Nanobody variants against dTTP/UTP pyrophosphatase

The site on dTTP/UTP pyrophosphatase posed a mixed chemical problem: a helical face of alanine, leucine and valine lay among charged side chains and loops with exposed backbone. A binder had to cover the nonpolar patch while accommodating the polar groups around it. All structures and outcomes here came from computational prediction, not measurement, and real binding may differ.

Target sequence: MTPLYLASGSPRRRELLTQIGVPFIVISAPVDESPLPSESAPAYVERLARAKAAAGLVSVDGPAVVLGADTAVVLDGRILGKPENREDALAMLADLSGREHQVLTAVALDDGQRVHSFCVTSTVRFRAISTDEAQRYWASGEPSDKAGGYAIQGLGAVFVSGLSGSYSAVVGLPLCETADLLGQFGIACWQSLAHTPEVTNPQ

Starting nanobody: QVQLQESGGGLVQAGGSLRLSCAASGNTFRLYRSGWYRQAPGKEREFVAAITTDGLTKYADSVKGRFTISRDNAKNTVYLQMNSLKPEDTAVYYCASEGEEYWGQGTQVTVSS

Residues are numbered sequentially along each chain, not by an antibody scheme. In the starting model, the binder's CDR1 loop lay against the target's Ala51, Ala54 and Ala55, CDR2 covered Val58, and CDR3 reached Arg50 and the stretch from Gln113 to Val115.

1. Swapping binder Ala50 to Leu, in CDR2, was predicted to stabilize the complex. Alanine had only grazed the target's Val58, whereas leucine also brushed Leu57 and Gly112, and the pose shifted. Binder Tyr37 and Lys58 gained hydrogen bonds to the backbone of target Gly112 and Leu57, respectively. Binder Arg30 no longer sat near the like charge of target Arg50, though some packing by CDR1 was lost. The benefit probably came from this reseating more than from leucine's own light contacts. This variant became the running best.

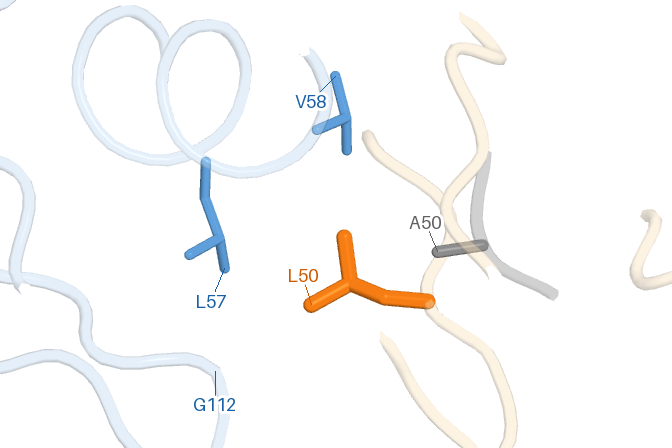
Binder Ala50 to Leu beside target Leu57, Val58 and Gly112, with the old side chain in gray, the new one in orange and target residues in blue. Only one of the repeated predictions is pictured each time, with dashes for its possible hydrogen bonds; the text follows the consensus of the predictions, so the two can differ.

2. Binder Glu101 to Asp, in CDR3, came out about level with the running best in the prediction. Glutamate had made only marginal contact with target Arg114, and the shorter aspartate found no lasting partner, so little seemed at stake in this pose. The swap was not kept.

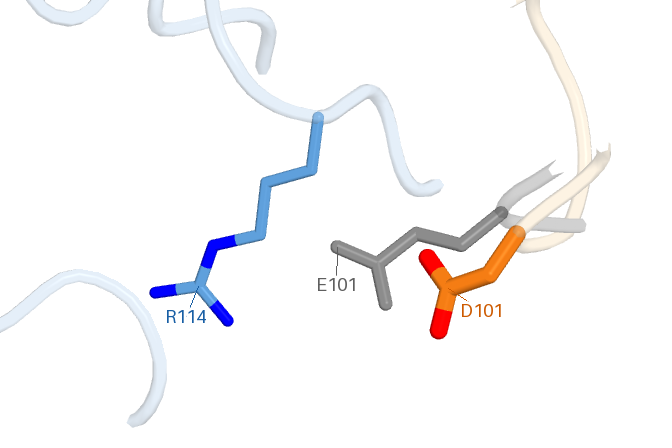
Binder Glu101 to Asp, with target Arg114.

3. Binder Leu56 to Ile, in CDR2, was predicted to destabilize the complex greatly. Leucine had packed against the target's Ala55 and Val58; with isoleucine, the nanobody could not be placed reliably. The isomers are similarly nonpolar, so isoleucine's branch next to the backbone may have suited this loop poorly. Leu56 stayed.

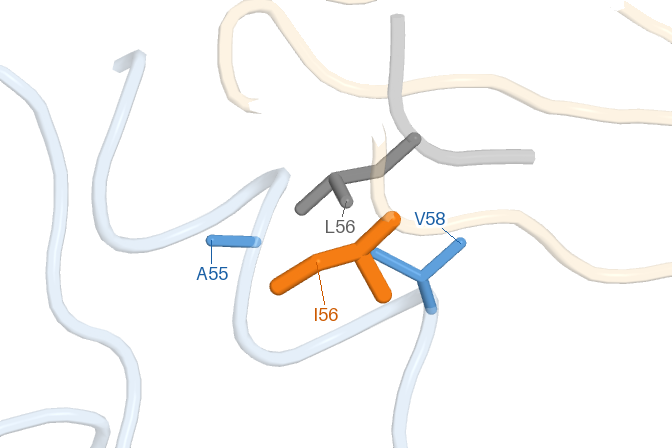
Binder Leu56 to Ile, with target Ala55 and Val58.

4. A variant combining binder Phe29 to Ser and Arg30 to Gly in CDR1, Thr57 to Pro in CDR2, and Glu101 to Asp came out far ahead in the prediction. Phe29 and Arg30 had lacked stable contacts; their small replacements skimmed target Leu36, with Gly30 also near Arg47. Pro57 touched target Val58 as lightly as threonine had. Asp101 now formed a salt bridge with target Arg50, while binder Tyr32 gained a hydrogen bond to that arginine and packed against Ala51 and Ala54. Because Asp101 alone had made no difference, the other swaps may have let it reach Arg50, but no single swap could be credited. All four were carried forward.

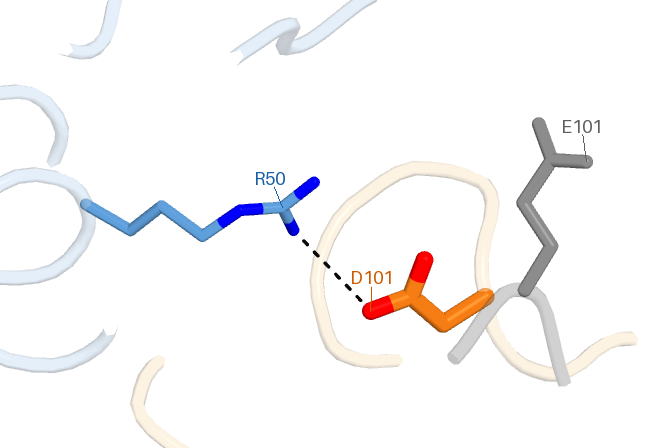
Binder Glu101 to Asp near target Arg50, with the old binder laid onto the new pose.

5. With binder Glu100 to Ile, in CDR3, the predicted stability was essentially unchanged. Glutamate had rested against target Arg114, while isoleucine only brushed Arg114 and Val115. The negative charge therefore appeared dispensable, and a nonpolar side chain offered no advantage. The running best retained Glu100.

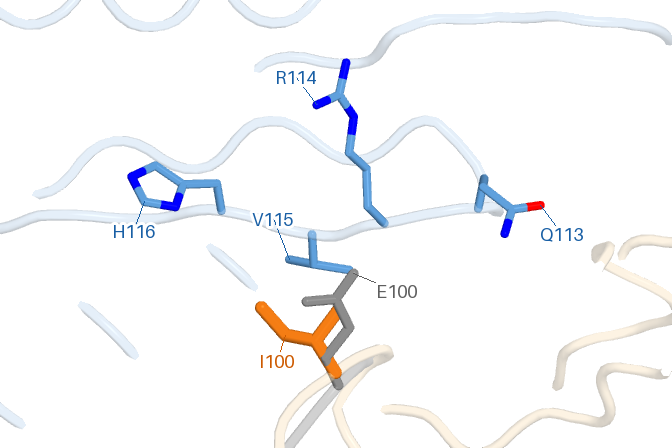
Binder Glu100 to Ile, with target Gln113, Arg114, Val115 and His116.

6. Together, binder Leu56 to Lys and Glu98 to Gly, in CDR2 and CDR3, were predicted to stabilize the complex. Lysine packed on target Val58 as leucine had, plausibly through the hydrocarbon part of its chain. Glu98 had been in weak contact with target Arg50 and Val115, whereas Gly98 hydrogen-bonded to Arg50 through its backbone. Removing the side chain may have let the loop approach the arginine, although the two swaps were not separated. Both entered the running best.

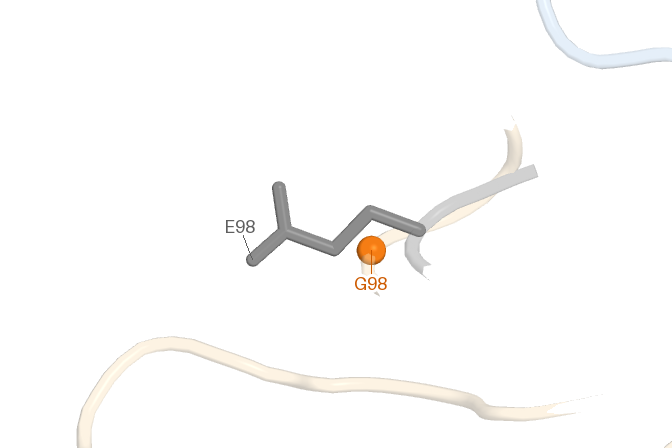
Binder Glu98 to Gly, with no target residue close enough to be drawn.

7. Binder Pro57 to Ile with Gly99 to Arg, in CDR3, fell far behind in the prediction. The original residues had lightly touched target Val58 and Val115, respectively, and the variant had no dependable binding mode. A bulky cation near target Arg50 may have been unfavorable, or losing proline may have loosened CDR2. Neither swap was kept.

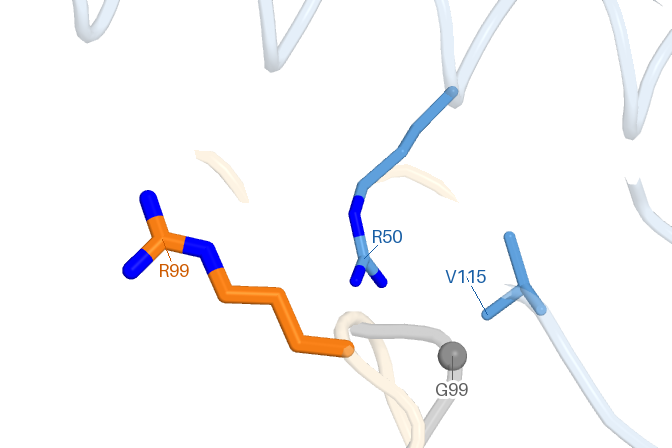
Binder Gly99 to Arg, with target Arg50 and Val115.

8. Pairing binder Gly30 to Arg with Asp101 to Tyr was predicted to destabilize the complex severely. Gly30 had lain near target Leu36 and Arg47, and Asp101 had paired with Arg50; the variant's placement was uncertain. The swaps added positive charge and removed negative charge beside target arginines, and either could have been costly. The running best stood.

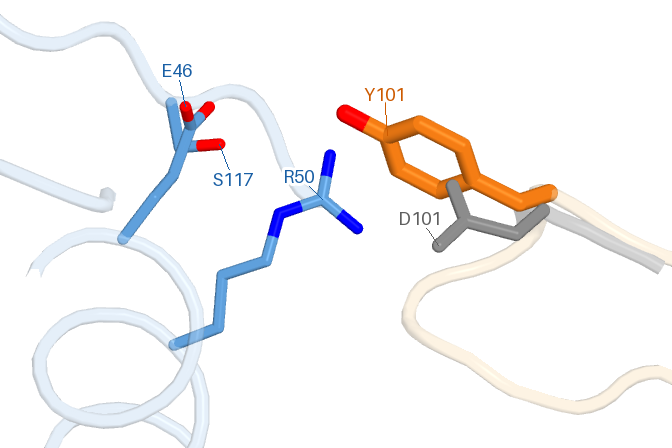
Binder Asp101 to Tyr near target Glu46, Arg50 and Ser117, with the variant laid onto the earlier design's pose.

9. Binder Asp101 to Ser, on its own, came out far behind in the prediction. Serine is small and polar but cannot replace the salt bridge to target Arg50, and the model no longer settled on a trustworthy arrangement. This isolated swap suggested that the running best depended heavily on the carboxylate, so Asp101 remained.

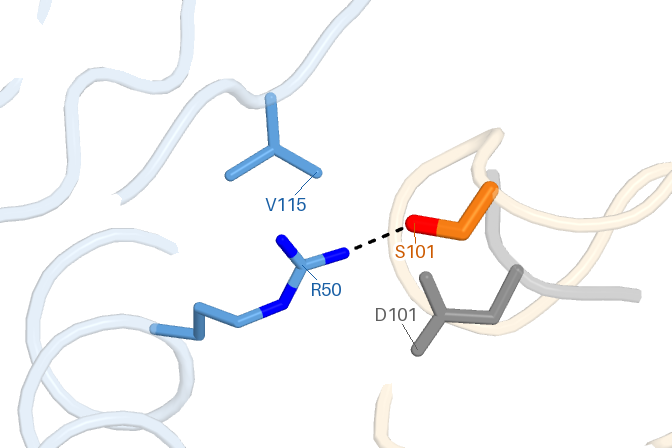
Binder Asp101 to Ser, with target Arg50 and Val115.

10. The binder swaps Gly30 to Ile, Leu50 to Ala, Gly98 to Glu and Glu100 to Leu were jointly predicted to cause a large destabilization. No reliable interface emerged. Added bulk at the glycines may have crowded target Arg47 or disturbed the backbone hydrogen bond to Arg50, while alanine shortened the reach toward Leu57 and Gly112. Position 100, beside target Arg114, had tolerated isoleucine and seemed a less likely cause. All four were discarded.

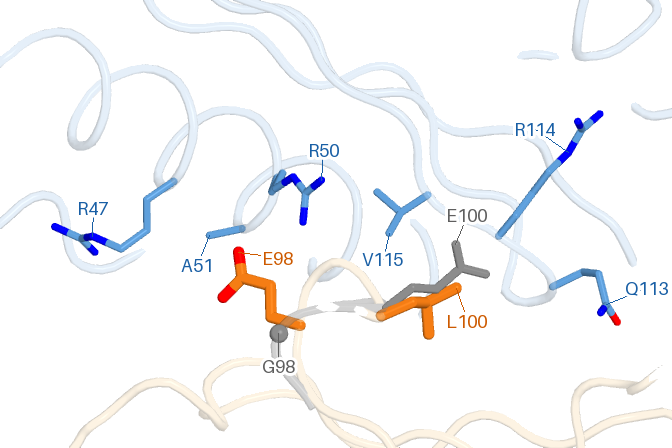
Binder Glu100 to Leu and Gly98 to Glu near target Arg47, Arg50, Ala51 and Gln113 to Val115, with the variant laid onto the earlier design's pose.

11. Binder Gly30 to Glu plus Tyr32 to Lys left the variant far behind in the prediction, and its docking was unresolved. Tyr32 had hydrogen-bonded to target Arg50 and packed against Arg50, Ala51 and Ala54. Lysine would replace that flat ring with a flexible chain and a repelling charge. Glutamate might have complemented target Arg47, but its own effect could not be read. The pair was dropped.

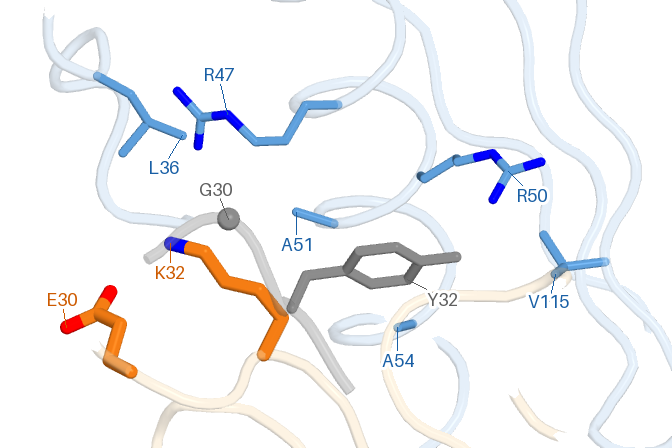
Binder Tyr32 to Lys and Gly30 to Glu near target Leu36, Arg47, Arg50, Ala51, Ala54 and Val115, with the variant laid onto the earlier design's pose.

12. Returning binder Leu50 to Ala and Pro57 to Thr was predicted to destabilize the complex sharply, leaving no credible placement. Leucine had only grazed target Leu57, Val58 and Gly112, and proline only Val58, so the contacts did not explain a loss this large. One or both residues may have supported the shape or seating of CDR2. The running best kept both.

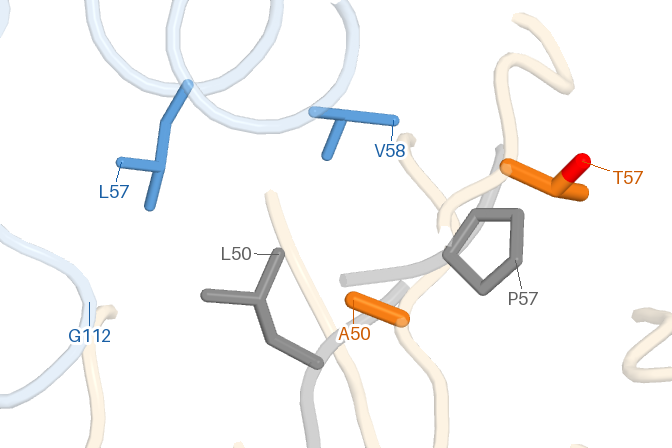
Binder Leu50 to Ala and Pro57 to Thr, with target Leu57, Val58 and Gly112.

13. A variant carrying binder Tyr32 to Ser, Arg33 to Gly, Leu50 to Ile and Asp101 to Glu came out far behind in the prediction. Its position on the target was undetermined. It removed the ring lying on the target helix, along with the arginine that had packed on target Ala54 and formed a salt bridge with Asp110. Those losses looked more serious than the two conservative swaps, though none was isolated. None was carried forward.

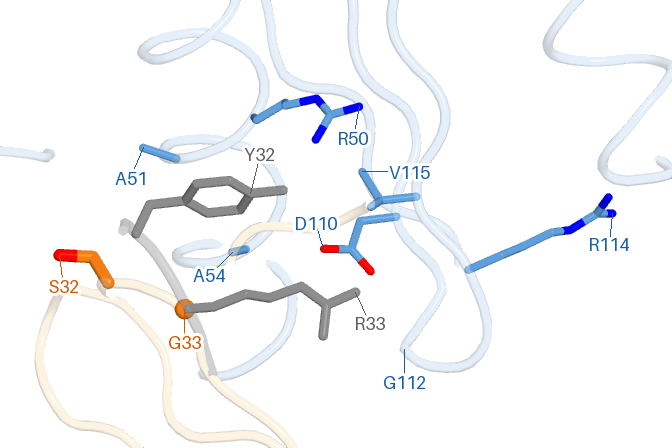
Binder Tyr32 to Ser and Arg33 to Gly near target Arg50, Ala51, Ala54, Asp110, Gly112, Arg114 and Val115, with the variant laid onto the earlier design's pose.

14. Binder Tyr32 to Phe was predicted to destabilize the complex. The ring still packed against target Arg50, Ala51 and Ala54 and also reached Val115, but the hydrogen bond to Arg50 was gone. The hydroxyl thus appeared to contribute something that extra packing did not replace. Tyr32 was retained.

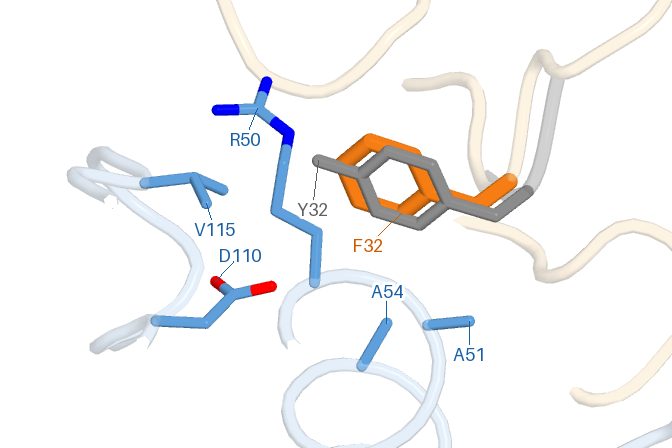
Binder Tyr32 to Phe, with target Arg50, Ala51, Ala54, Asp110 and Val115.

15. Binder Gly30 to Arg, Lys56 to Leu, Glu100 to Arg and Asp101 to Gln together fell far behind in the prediction, with no well-defined complex. Leucine had previously packed on target Val58, making it a less likely cause. The other swaps put positive charges near target Arg47 and Arg114 and removed the charge that paired with Arg50, which plausibly set the binder against this basic surface. The running best was unchanged.

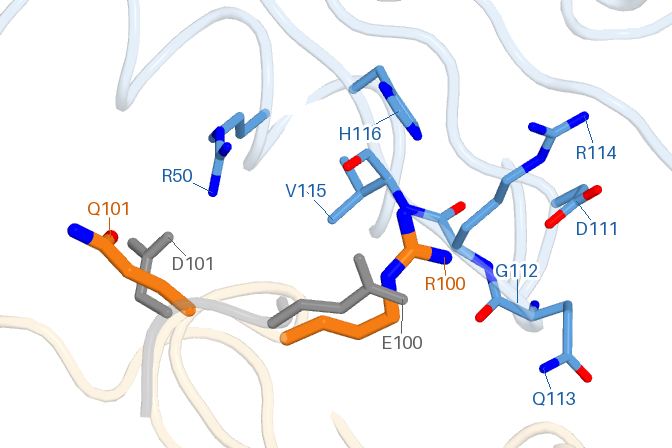
Binder Glu100 to Arg and Asp101 to Gln near target Arg50 and Asp111 to His116, with the variant laid onto the earlier design's pose.

The overall best was variant 6, which came out far ahead of the start in the prediction and had a confidently modelled interface. It carried Ser29, Gly30, Leu50, Lys56, Pro57, Gly98 and Asp101.

Final nanobody: QVQLQESGGGLVQAGGSLRLSCAASGNTSGLYRSGWYRQAPGKEREFVALITTDGKPKYADSVKGRFTISRDNAKNTVYLQMNSLKPEDTAVYYCASGGEDYWGQGTQVTVSS

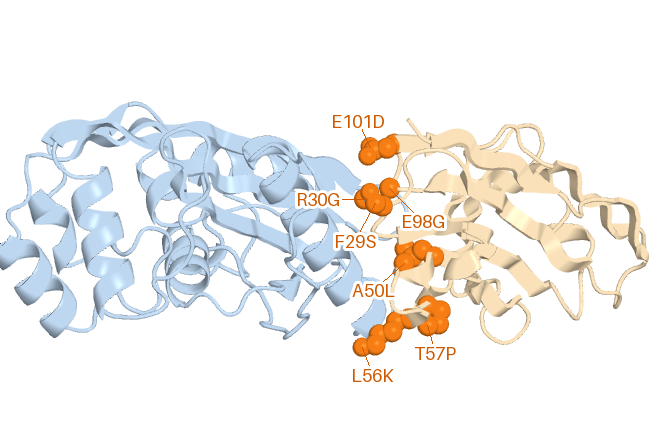
The whole final complex, with the target in pale blue, the binder in pale orange and side chains that differ from the start as orange spheres.

The predictions favored a binder organized around target Arg50, which was met by the carboxylate of Asp101, the hydroxyl of Tyr32 and the backbone of Gly98. Single swaps supported the first two, and the Tyr32 ring also covered target Ala51 and Ala54. Binder Arg33 paired with target Asp110, while Thr52, Lys56 and Lys58 packed around Val58, with Leu50 nearby preferred to alanine. Lys58 also hydrogen-bonded to the backbone of target Val60 and Gly62, and framework residues Tyr37, Arg45 and Phe47 engaged Gly112 and Gln113. Binder position 100 accepted either glutamate or isoleucine.

The predictions argued against neutralizing binder position 101, removing the hydroxyl at 32 or placing isoleucine at 56. Less certainly, since these swaps came only in combinations, they disfavored replacing the glycines at 30, 98 and 99 or the proline at 57, and adding positive charge opposite the target's arginines.